Our target is a bacterial transposase IS200-like domain-containing protein.

Its sequence: MANGHMTTEGRASARPIVSKEDARKRVPPARNRKHPLHLPPGEKHNRAIIIYVTACTAKRRKILASSRGHAAIVGTWHEASKWLVGRYVVMPDHVHFFCAPNGVDIPSLERWMQYWKTIVTKTIGAKKGEVWQRDHWDRQLRSSESYASKWEYVRRNPVRHGLCEDPDDWPYQGELNILQW

The starting minibinder: MRYRDILTPASRRALDRLAAFVRANLDSPDFHPDQVHPFYFDAGADLDDAETPAERRRARRGVDLLKRTYRALNDPPSPEAIRAQLERILRESQ

A model of the two together, with the target as the first chain:
Amino acid sequence: MANGHMTTEGRASARPIVSKEDARKRVPPARNRKHPLHLPPGEKHNRAIIIYVTACTAKRRKILASSRGHAAIVGTWHEASKWLVGRYVVMPDHVHFFCAPNGVDIPSLERWMQYWKTIVTKTIGAKKGEVWQRDHWDRQLRSSESYASKWEYVRRNPVRHGLCEDPDDWPYQGELNILQW
Amino acid sequence: MRYRDILTPASRRALDRLAAFVRANLDSPDFHPDQVHPFYFDAGADLDDAETPAERRRARRGVDLLKRTYRALNDPPSPEAIRAQLERILRESQ
């Protein structure tokens, strides 16, 4: 699984994703022993998995919030398609984003992050270790949380840091894929 | 053995600052768990700077503790459960 070659592992699988319609027609995957009767079983078994990720620069250098940094980050997410990135915001010294697995038999988030960090570093012409901290932060969104509401909080980070007055004016943000939630 | 005895000085400082921040702000209507990210970023820089395997293990413990703290602040079965977890972490930082 882990290696410096991510071309195959970084590409999306051809396998279909489980949709809301598919959940209604299929036996839920491996979880038929669940209760309660008050909740639709298929909806619970087919809820999307969304991971909230934050990655910080080495020494907290303020080097990401530029057209070049933004393009390198996003361009690498397009190439590293084994995980799908949804909403994101690029801050000067860190990036927040939401992602979901793109099918089955994908690399772990940790290995995908290592790959993505390596390629972004090469793309912006920096030396190994100059751009990113080795570690990252991640948390799976709970079933009780709203992705849209979490994004509303996260998108205002540039405003909270005094970088703009309206979050819509921050240029280093977007949505690459619409994540099921 | 206390957590501060097995952490680097930088990780201890990050935990202490996180604890002080949360104590001061937990009851504020403006408090949000993401406000503690800078303390995690500082611990991550400390991990990157570790030069020996022993230093790396201590710095990793600090990062992992701060990650666990952040997750506890974001996993709100109730405000009371969050407060209880925070008080335990603060006691361990003494």

Every structure and outcome here comes from computer prediction, not from measurement at the bench.

## Candidate 1: D42→Y + N74→Y

We begin with two binder residues that face arginines: D42 forms a salt bridge with target R60, and N74 hydrogen-bonds to target R139. In the prediction, this variant looks like a far worse binder than the starting design.

The binder cannot be placed with confidence, so we have no new contacts to inspect. Bulky tyrosines may be poor substitutes for small polar partners of arginine. The starting design remains our parent, the best design so far.

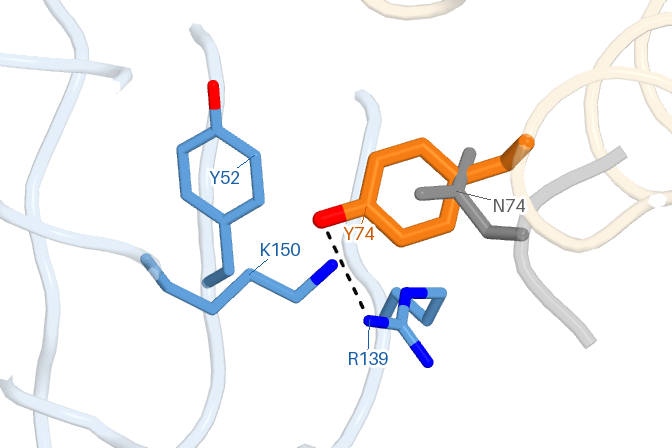
N74→Y near target Y52, R139 and K150, with the old side chain gray, the new one orange and target residues blue. Dashes in these pictures mark polar contacts in a single prediction; the text goes by what most predictions agree on, which may be fewer bonds.

## Candidate 2: A45→T + Y70→V

Binder A45 just grazes target Q133, while binder Y70 rests against target W137. Following these swaps, the complex is predicted to be about equally stable, and we keep the parent.

T45 gains a hydrogen bond to Q133, V70 still reaches W137, and binder H37 picks up target T54 and W137. Notice that extra contacts need not add up to a gain.

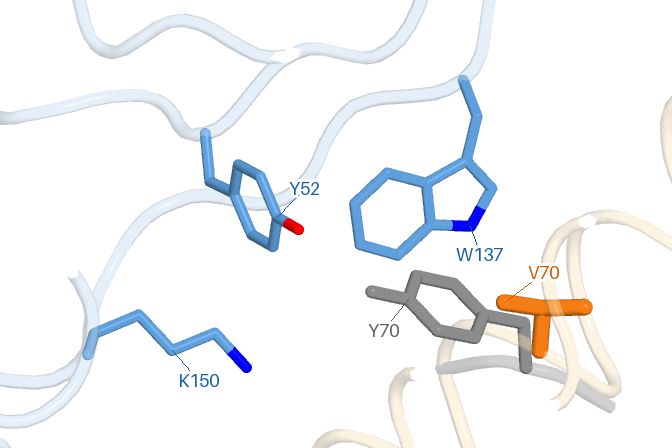
Y70→V, shown with target Y52, W137 and K150.

## Candidate 3: Y40→W + F41→A

Binder Y40 lies against target H136 and W137, hydrogen-bonding to the H136 backbone. Its neighbor F41 nestles among target T54, C56, R60 and H94. Carrying these swaps, the binder is expected to bind far worse than the parent.

The pose shifts. W40 extends to T54 and C56, but A41 loses T54 and H94. Apparently a larger ring next door cannot replace the phenylalanine, though either swap could be responsible.

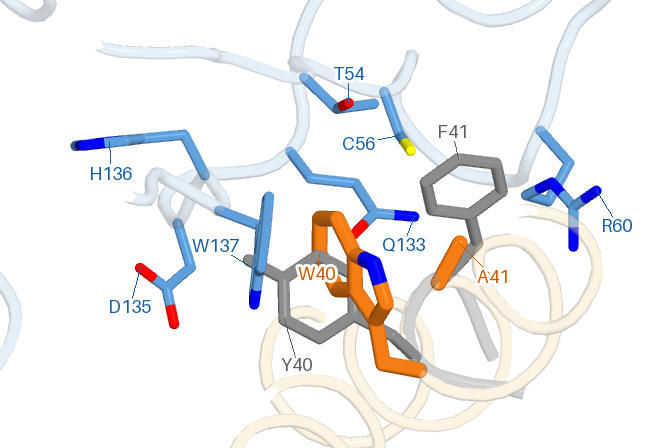
Y40→W + F41→A among target T54, C56, R60, H136 and W137.

## Candidate 4: Q35→V + D48→N

On the binder's second helix, Q35 only brushes target Y153, while D48 touches target Q133 and hydrogen-bonds to the backbone of target R134. The short version of the prediction: likely much worse binding.

No reliable pose emerges. Asparagine is about the size of aspartate, so the lost charge may matter, but valine is also a poor helix former.

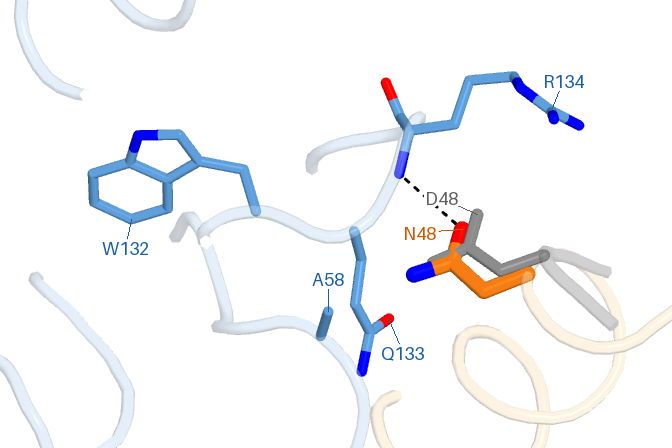
D48→N beside target W132, Q133 and R134.

## Candidate 5: D48→F + Y70→K

Again we change binder D48, the partner of target Q133 and R134, now with Y70, which leans on target W137. This variant looks, by computation, like a far worse binder than the parent.

Its placement is uncertain, so we reason from chemistry. A phenylalanine side chain cannot accept a hydrogen bond from the target backbone as aspartate can, and lysine brings charge to a largely nonpolar contact.

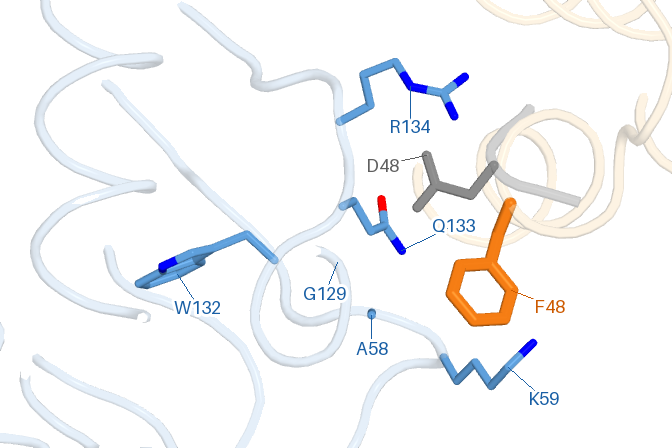
D48→F laid onto the parent's pose, near target K59, W132, Q133 and R134.

## Candidate 6: F41→L + D49→N

Binder F41 occupies the patch around target C56 and H94, and binder D49 pairs with target K59. Following these swaps, the modelled complex is much less stable.

Both look conservative, yet we get no trustworthy pose. Perhaps the patch needs a flat ring as well as hydrophobicity; perhaps neutralizing the partner of K59 also costs something.

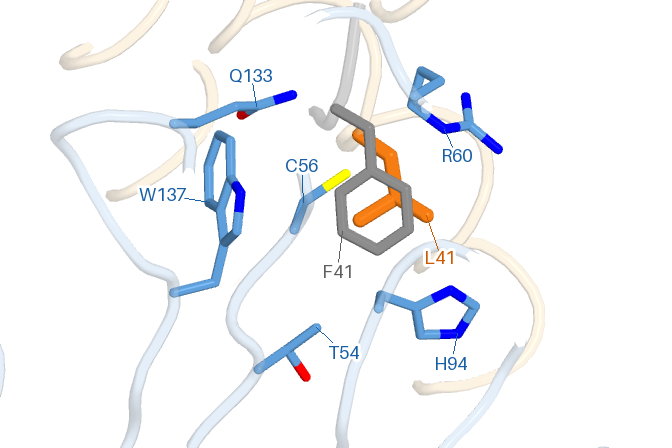
F41→L among target T54, C56, R60 and H94.

## Candidate 7: R60→E + K67→A

Now to the third helix. The binder's own R60 and K67 both form salt bridges with target D135, and K67 also contacts target W137 and the H136 backbone. Carrying these swaps, the binder is predicted to bind worse than the parent.

It adopts a different pose, in which neither new residue keeps a lasting contact. The likely reason is that acidic D135 has lost its positive partners.

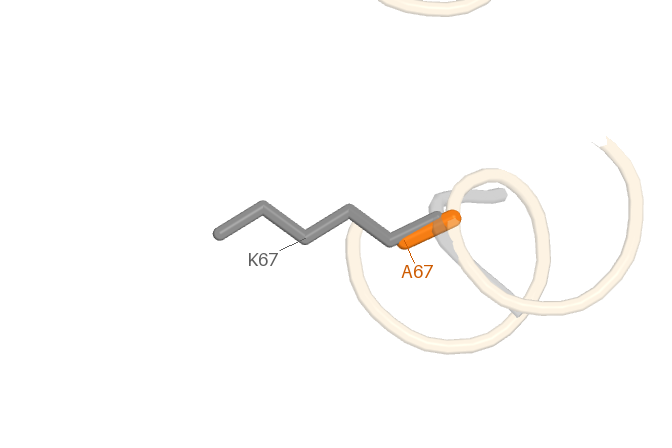
K67→A, with the parent laid onto the new pose and no target residue near enough to draw.

## Candidate 8: G44→A + D48→E

Binder G44 lightly touches target Q133, a helical turn from where D48 holds the target's R134 backbone. In short, we expect much worse binding.

E48 keeps the aspartate's contacts, and A44 still only skims Q133. But the pose shifts: binder D34 loses its hydrogen bond to target Y52, and binder F41 leaves target H94. Added bulk here may push the helix out of position.

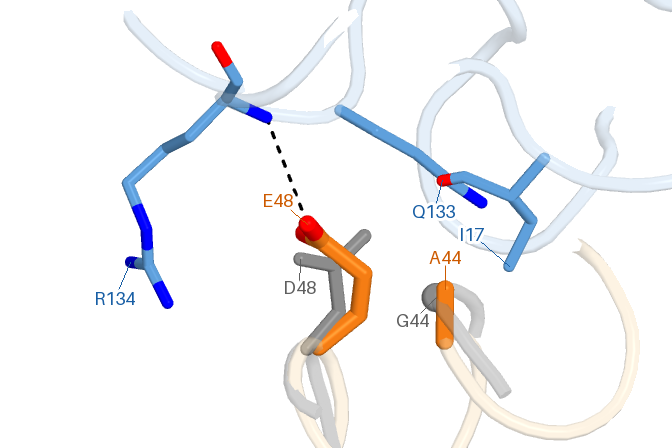
G44→A + D48→E near target I17, Q133 and R134, with the parent laid onto the new pose.

## Candidate 9: D42→S + D48→S

These two binder aspartates engage target R60 and the target's Q133–R134 loop, respectively. The double serine variant looks like a worse binder than the parent in the prediction.

S48 preserves the backbone hydrogen bond but no longer rests on Q133, and S42 makes no consistent contact. Serine is probably too short, and too lacking in charge, to do these jobs fully.

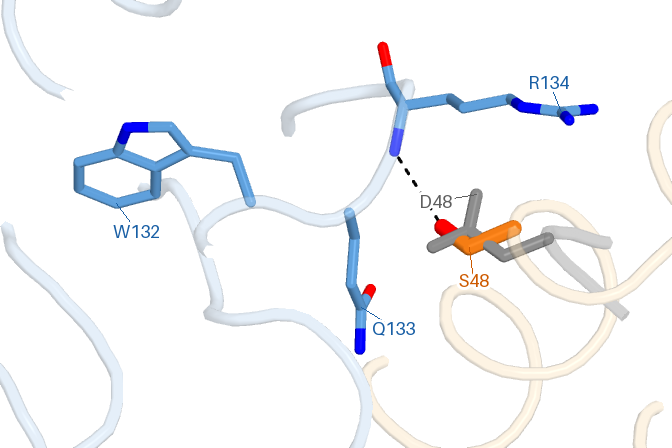
D48→S next to target W132, Q133 and R134.

## Candidate 10: H37→M + P38→D

Binder H37 sits against target Y52, and binder P38 scarcely reaches target R60. Following these swaps, the complex is computed to be less stable.

M37 moves to target T54, D38 forms a salt bridge with target R60, and binder Y40 and D48 gain polar contacts with target D135 and R134. Those contacts don't explain the decline.

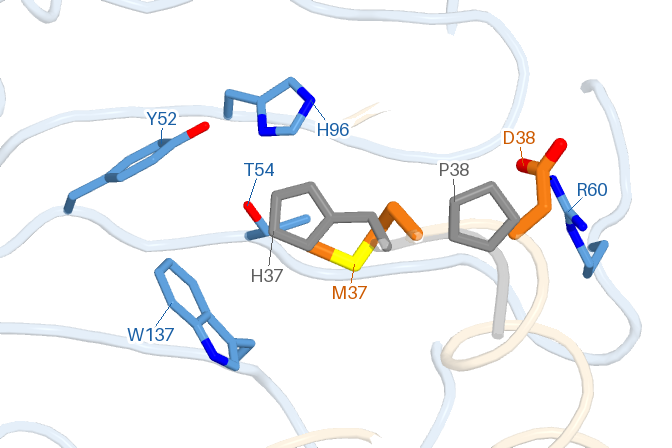
H37→M + P38→D with target Y52, T54, R60, H96 and W137.

## Candidate 11: F41→E + D75→M

We return to binder F41 in its patch around target C56, together with D75, a binder loop residue paired with target R142. Carrying these swaps, the binder is expected to bind far worse than the parent.

E41 gains a salt bridge to target R60 but gives up target T54 and H94. M75 hardly meets R142, and binder D34 lets go of target Y52. A new charge pair seemingly cannot repay those losses.

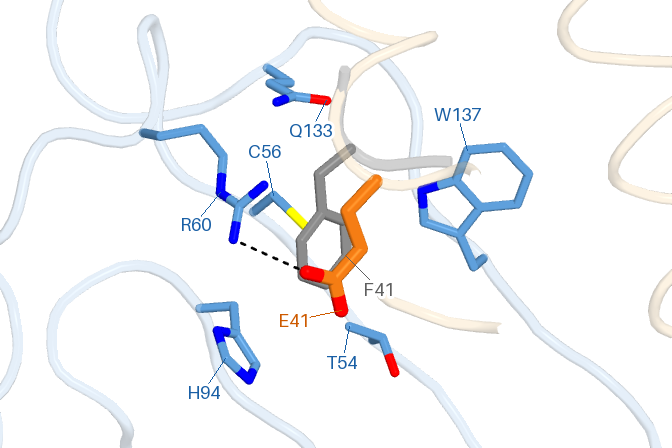
F41→E among target T54, C56, R60 and H94.

## Candidate 12: L47→A + R56→E

These binder residues sit at the rim: L47 grazes target R134 and D135, and R56 grazes R134. The short version of the prediction: likely better binding. This becomes our parent.

Neither new residue holds a steady contact. Elsewhere, binder H37 gains a hydrogen bond to target T54, while binder K67 loses its bond to the target's H136 backbone. Replacing a positive charge near R134 with a negative one plausibly eases repulsion, and alanine suits a helix, but we cannot divide the credit.

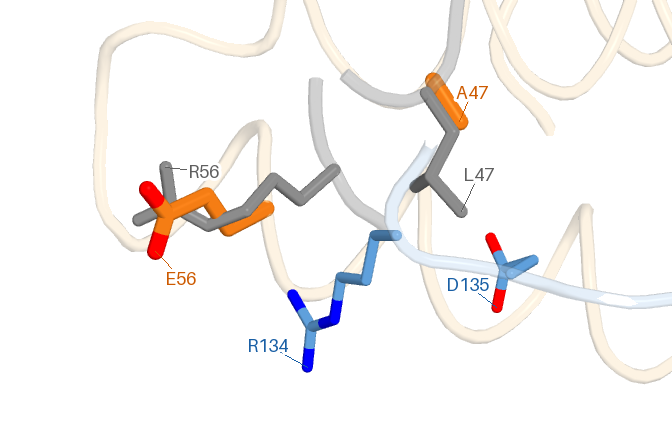
L47→A + R56→E near target R134 and D135.

## Candidate 13: Y40→E + F41→Q

In our new parent, Y40 and F41 both touch target W137, and F41 still covers target T54, C56, R60 and H94. As modelled, this variant looks like a far worse binder than the parent.

There is no dependable pose to read. Presumably two polar side chains, costly to strip of water, are ill suited to the surface those rings cover.

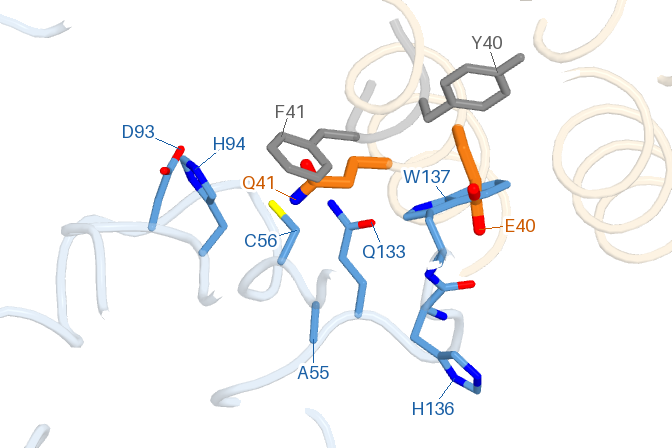
Y40→E + F41→Q laid onto the parent's pose, near target C56, H94, H136 and W137.

## Candidate 14: F41→K + K67→H

Binder F41 spans the patch from target H94 to W137, while binder K67 touches W137 and pairs with target D135. Following these swaps, the predicted complex is much less stable.

The pose shifts. K41 hydrogen-bonds to H94 but brings its charge close to target R60. H67 reaches the target's D138 backbone, with no salt bridge to D135. Repulsion and lost attraction may both contribute, along with the missing phenyl ring.

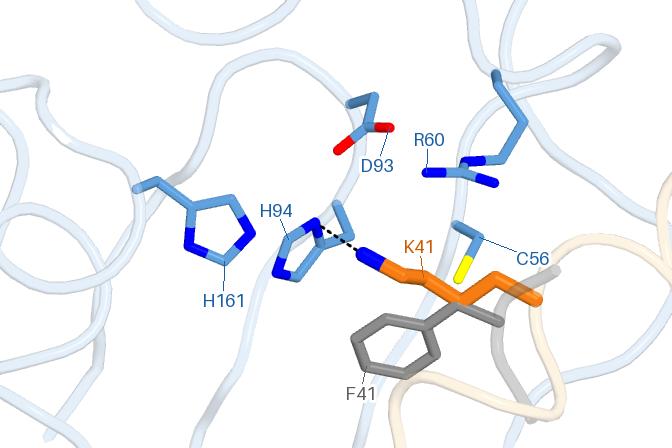
F41→K near target C56, R60, D93 and H94, with the parent laid onto the new pose.

## Candidate 15: F41→V + D48→T

Here beta-branched residues replace the binder's ring against target C56 and H94 and its aspartate on the target's R134 backbone. Carrying these swaps, the binder is predicted to bind far worse than the parent.

The pose is unresolved. Valine probably covers too little of the patch, threonine lacks the carboxylate, and neither favors a helix.

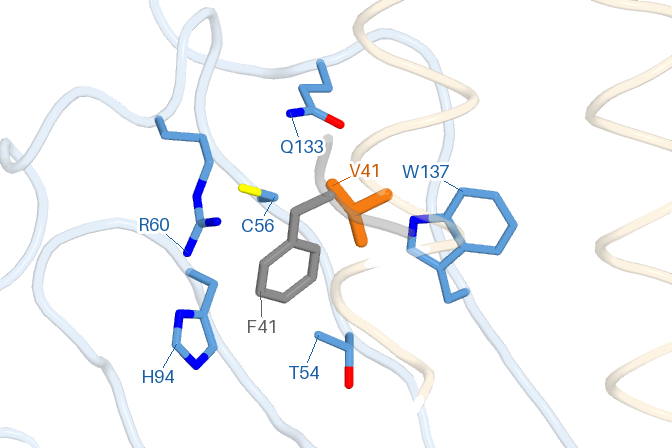
F41→V laid onto the parent's pose, among target T54, C56, R60 and H94.

## Candidate 16: Y3→R + Y40→M

Binder Y3 lies in a loop with no regular target contact, and binder Y40 rests on target W137. In short, the prediction is likely better binding, and we carry both swaps into a new parent.

M40 keeps the W137 contact, and R3 stays off the interface. Binder Y70 leaves target W137 and D138, and binder H37 loses its hydrogen bond to target T54. Flexible methionine may fit the tryptophan more comfortably, but the contacts don't explain the gain, and R3 could contribute.

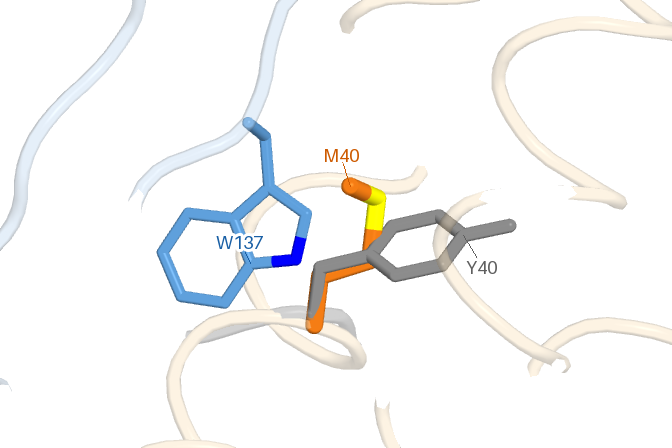
Y40→M beside target W137.

## Candidate 17: D49→H + E56→K

In this parent, D49 forms a salt bridge with target K59, and E56 now forms one with target R134. The variant looks like neither a better nor a worse binder in the prediction, so the parent stays.

H49 lies against K59, while K56 has no persistent contact. Both bridges appear dispensable, which cautions us against crediting candidate 12 simply to the negative charge at position 56.

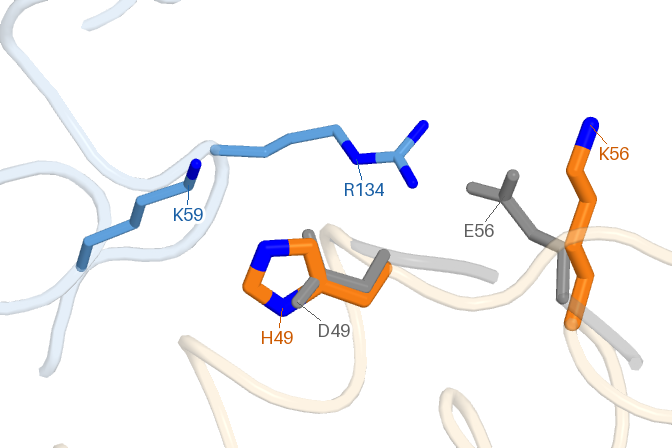
D49→H + E56→K with target K59 and R134.

## What this target wants

Our best design is candidate 16, which carries Y3→R + Y40→M + L47→A + R56→E. It has a confidently modelled interface and is predicted to bind far better than the start.

Its sequence: MRRRDILTPASRRALDRLAAFVRANLDSPDFHPDQVHPFMFDAGADADDAETPAEERRARRGVDLLKRTYRALNDPPSPEAIRAQLERILRESQ

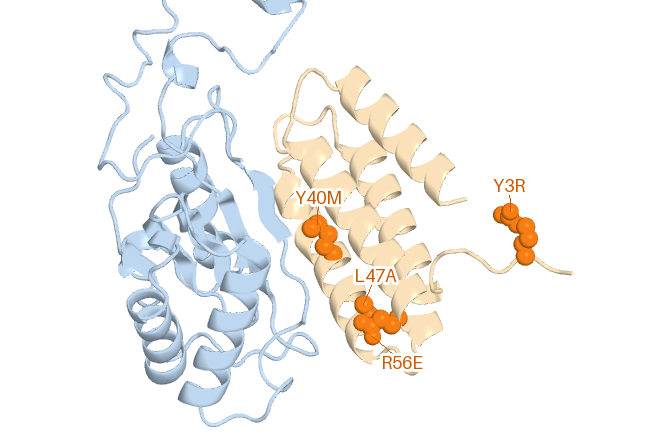
The whole final complex, with the target pale blue, the binder pale orange and side chains that differ from the start as orange spheres.

So what do the predictions favor? Every swap comes paired with another, so lessons about single positions are inferences. The strongest is phenylalanine at binder position 41, against target T54, C56, R60, H94 and W137. Every candidate replacing it, whether with an aliphatic, polar or charged residue, fares far worse. Next comes aspartate at 48, a short hydrogen-bond acceptor for the target's R134 backbone; every candidate changing it loses ground too.

Around that center, the predictions favor complementary charges: aspartate at binder position 42 for target R60, and basic residues at binder positions 60 and 67 for target D135. The final design also pairs its D34 with target K150 and its R71 with target D138, though no swap tests those.

There is more freedom elsewhere on the binder. Methionine at 40 and alanine at 47 belong to the favored design, and valine at 70, histidine at 49 and either charge at 56 appear tolerated. What the predictions discourage is removing the ring at 41, lengthening or neutralizing the aspartate at 48, and leaving target R60 or D135 without an oppositely charged partner.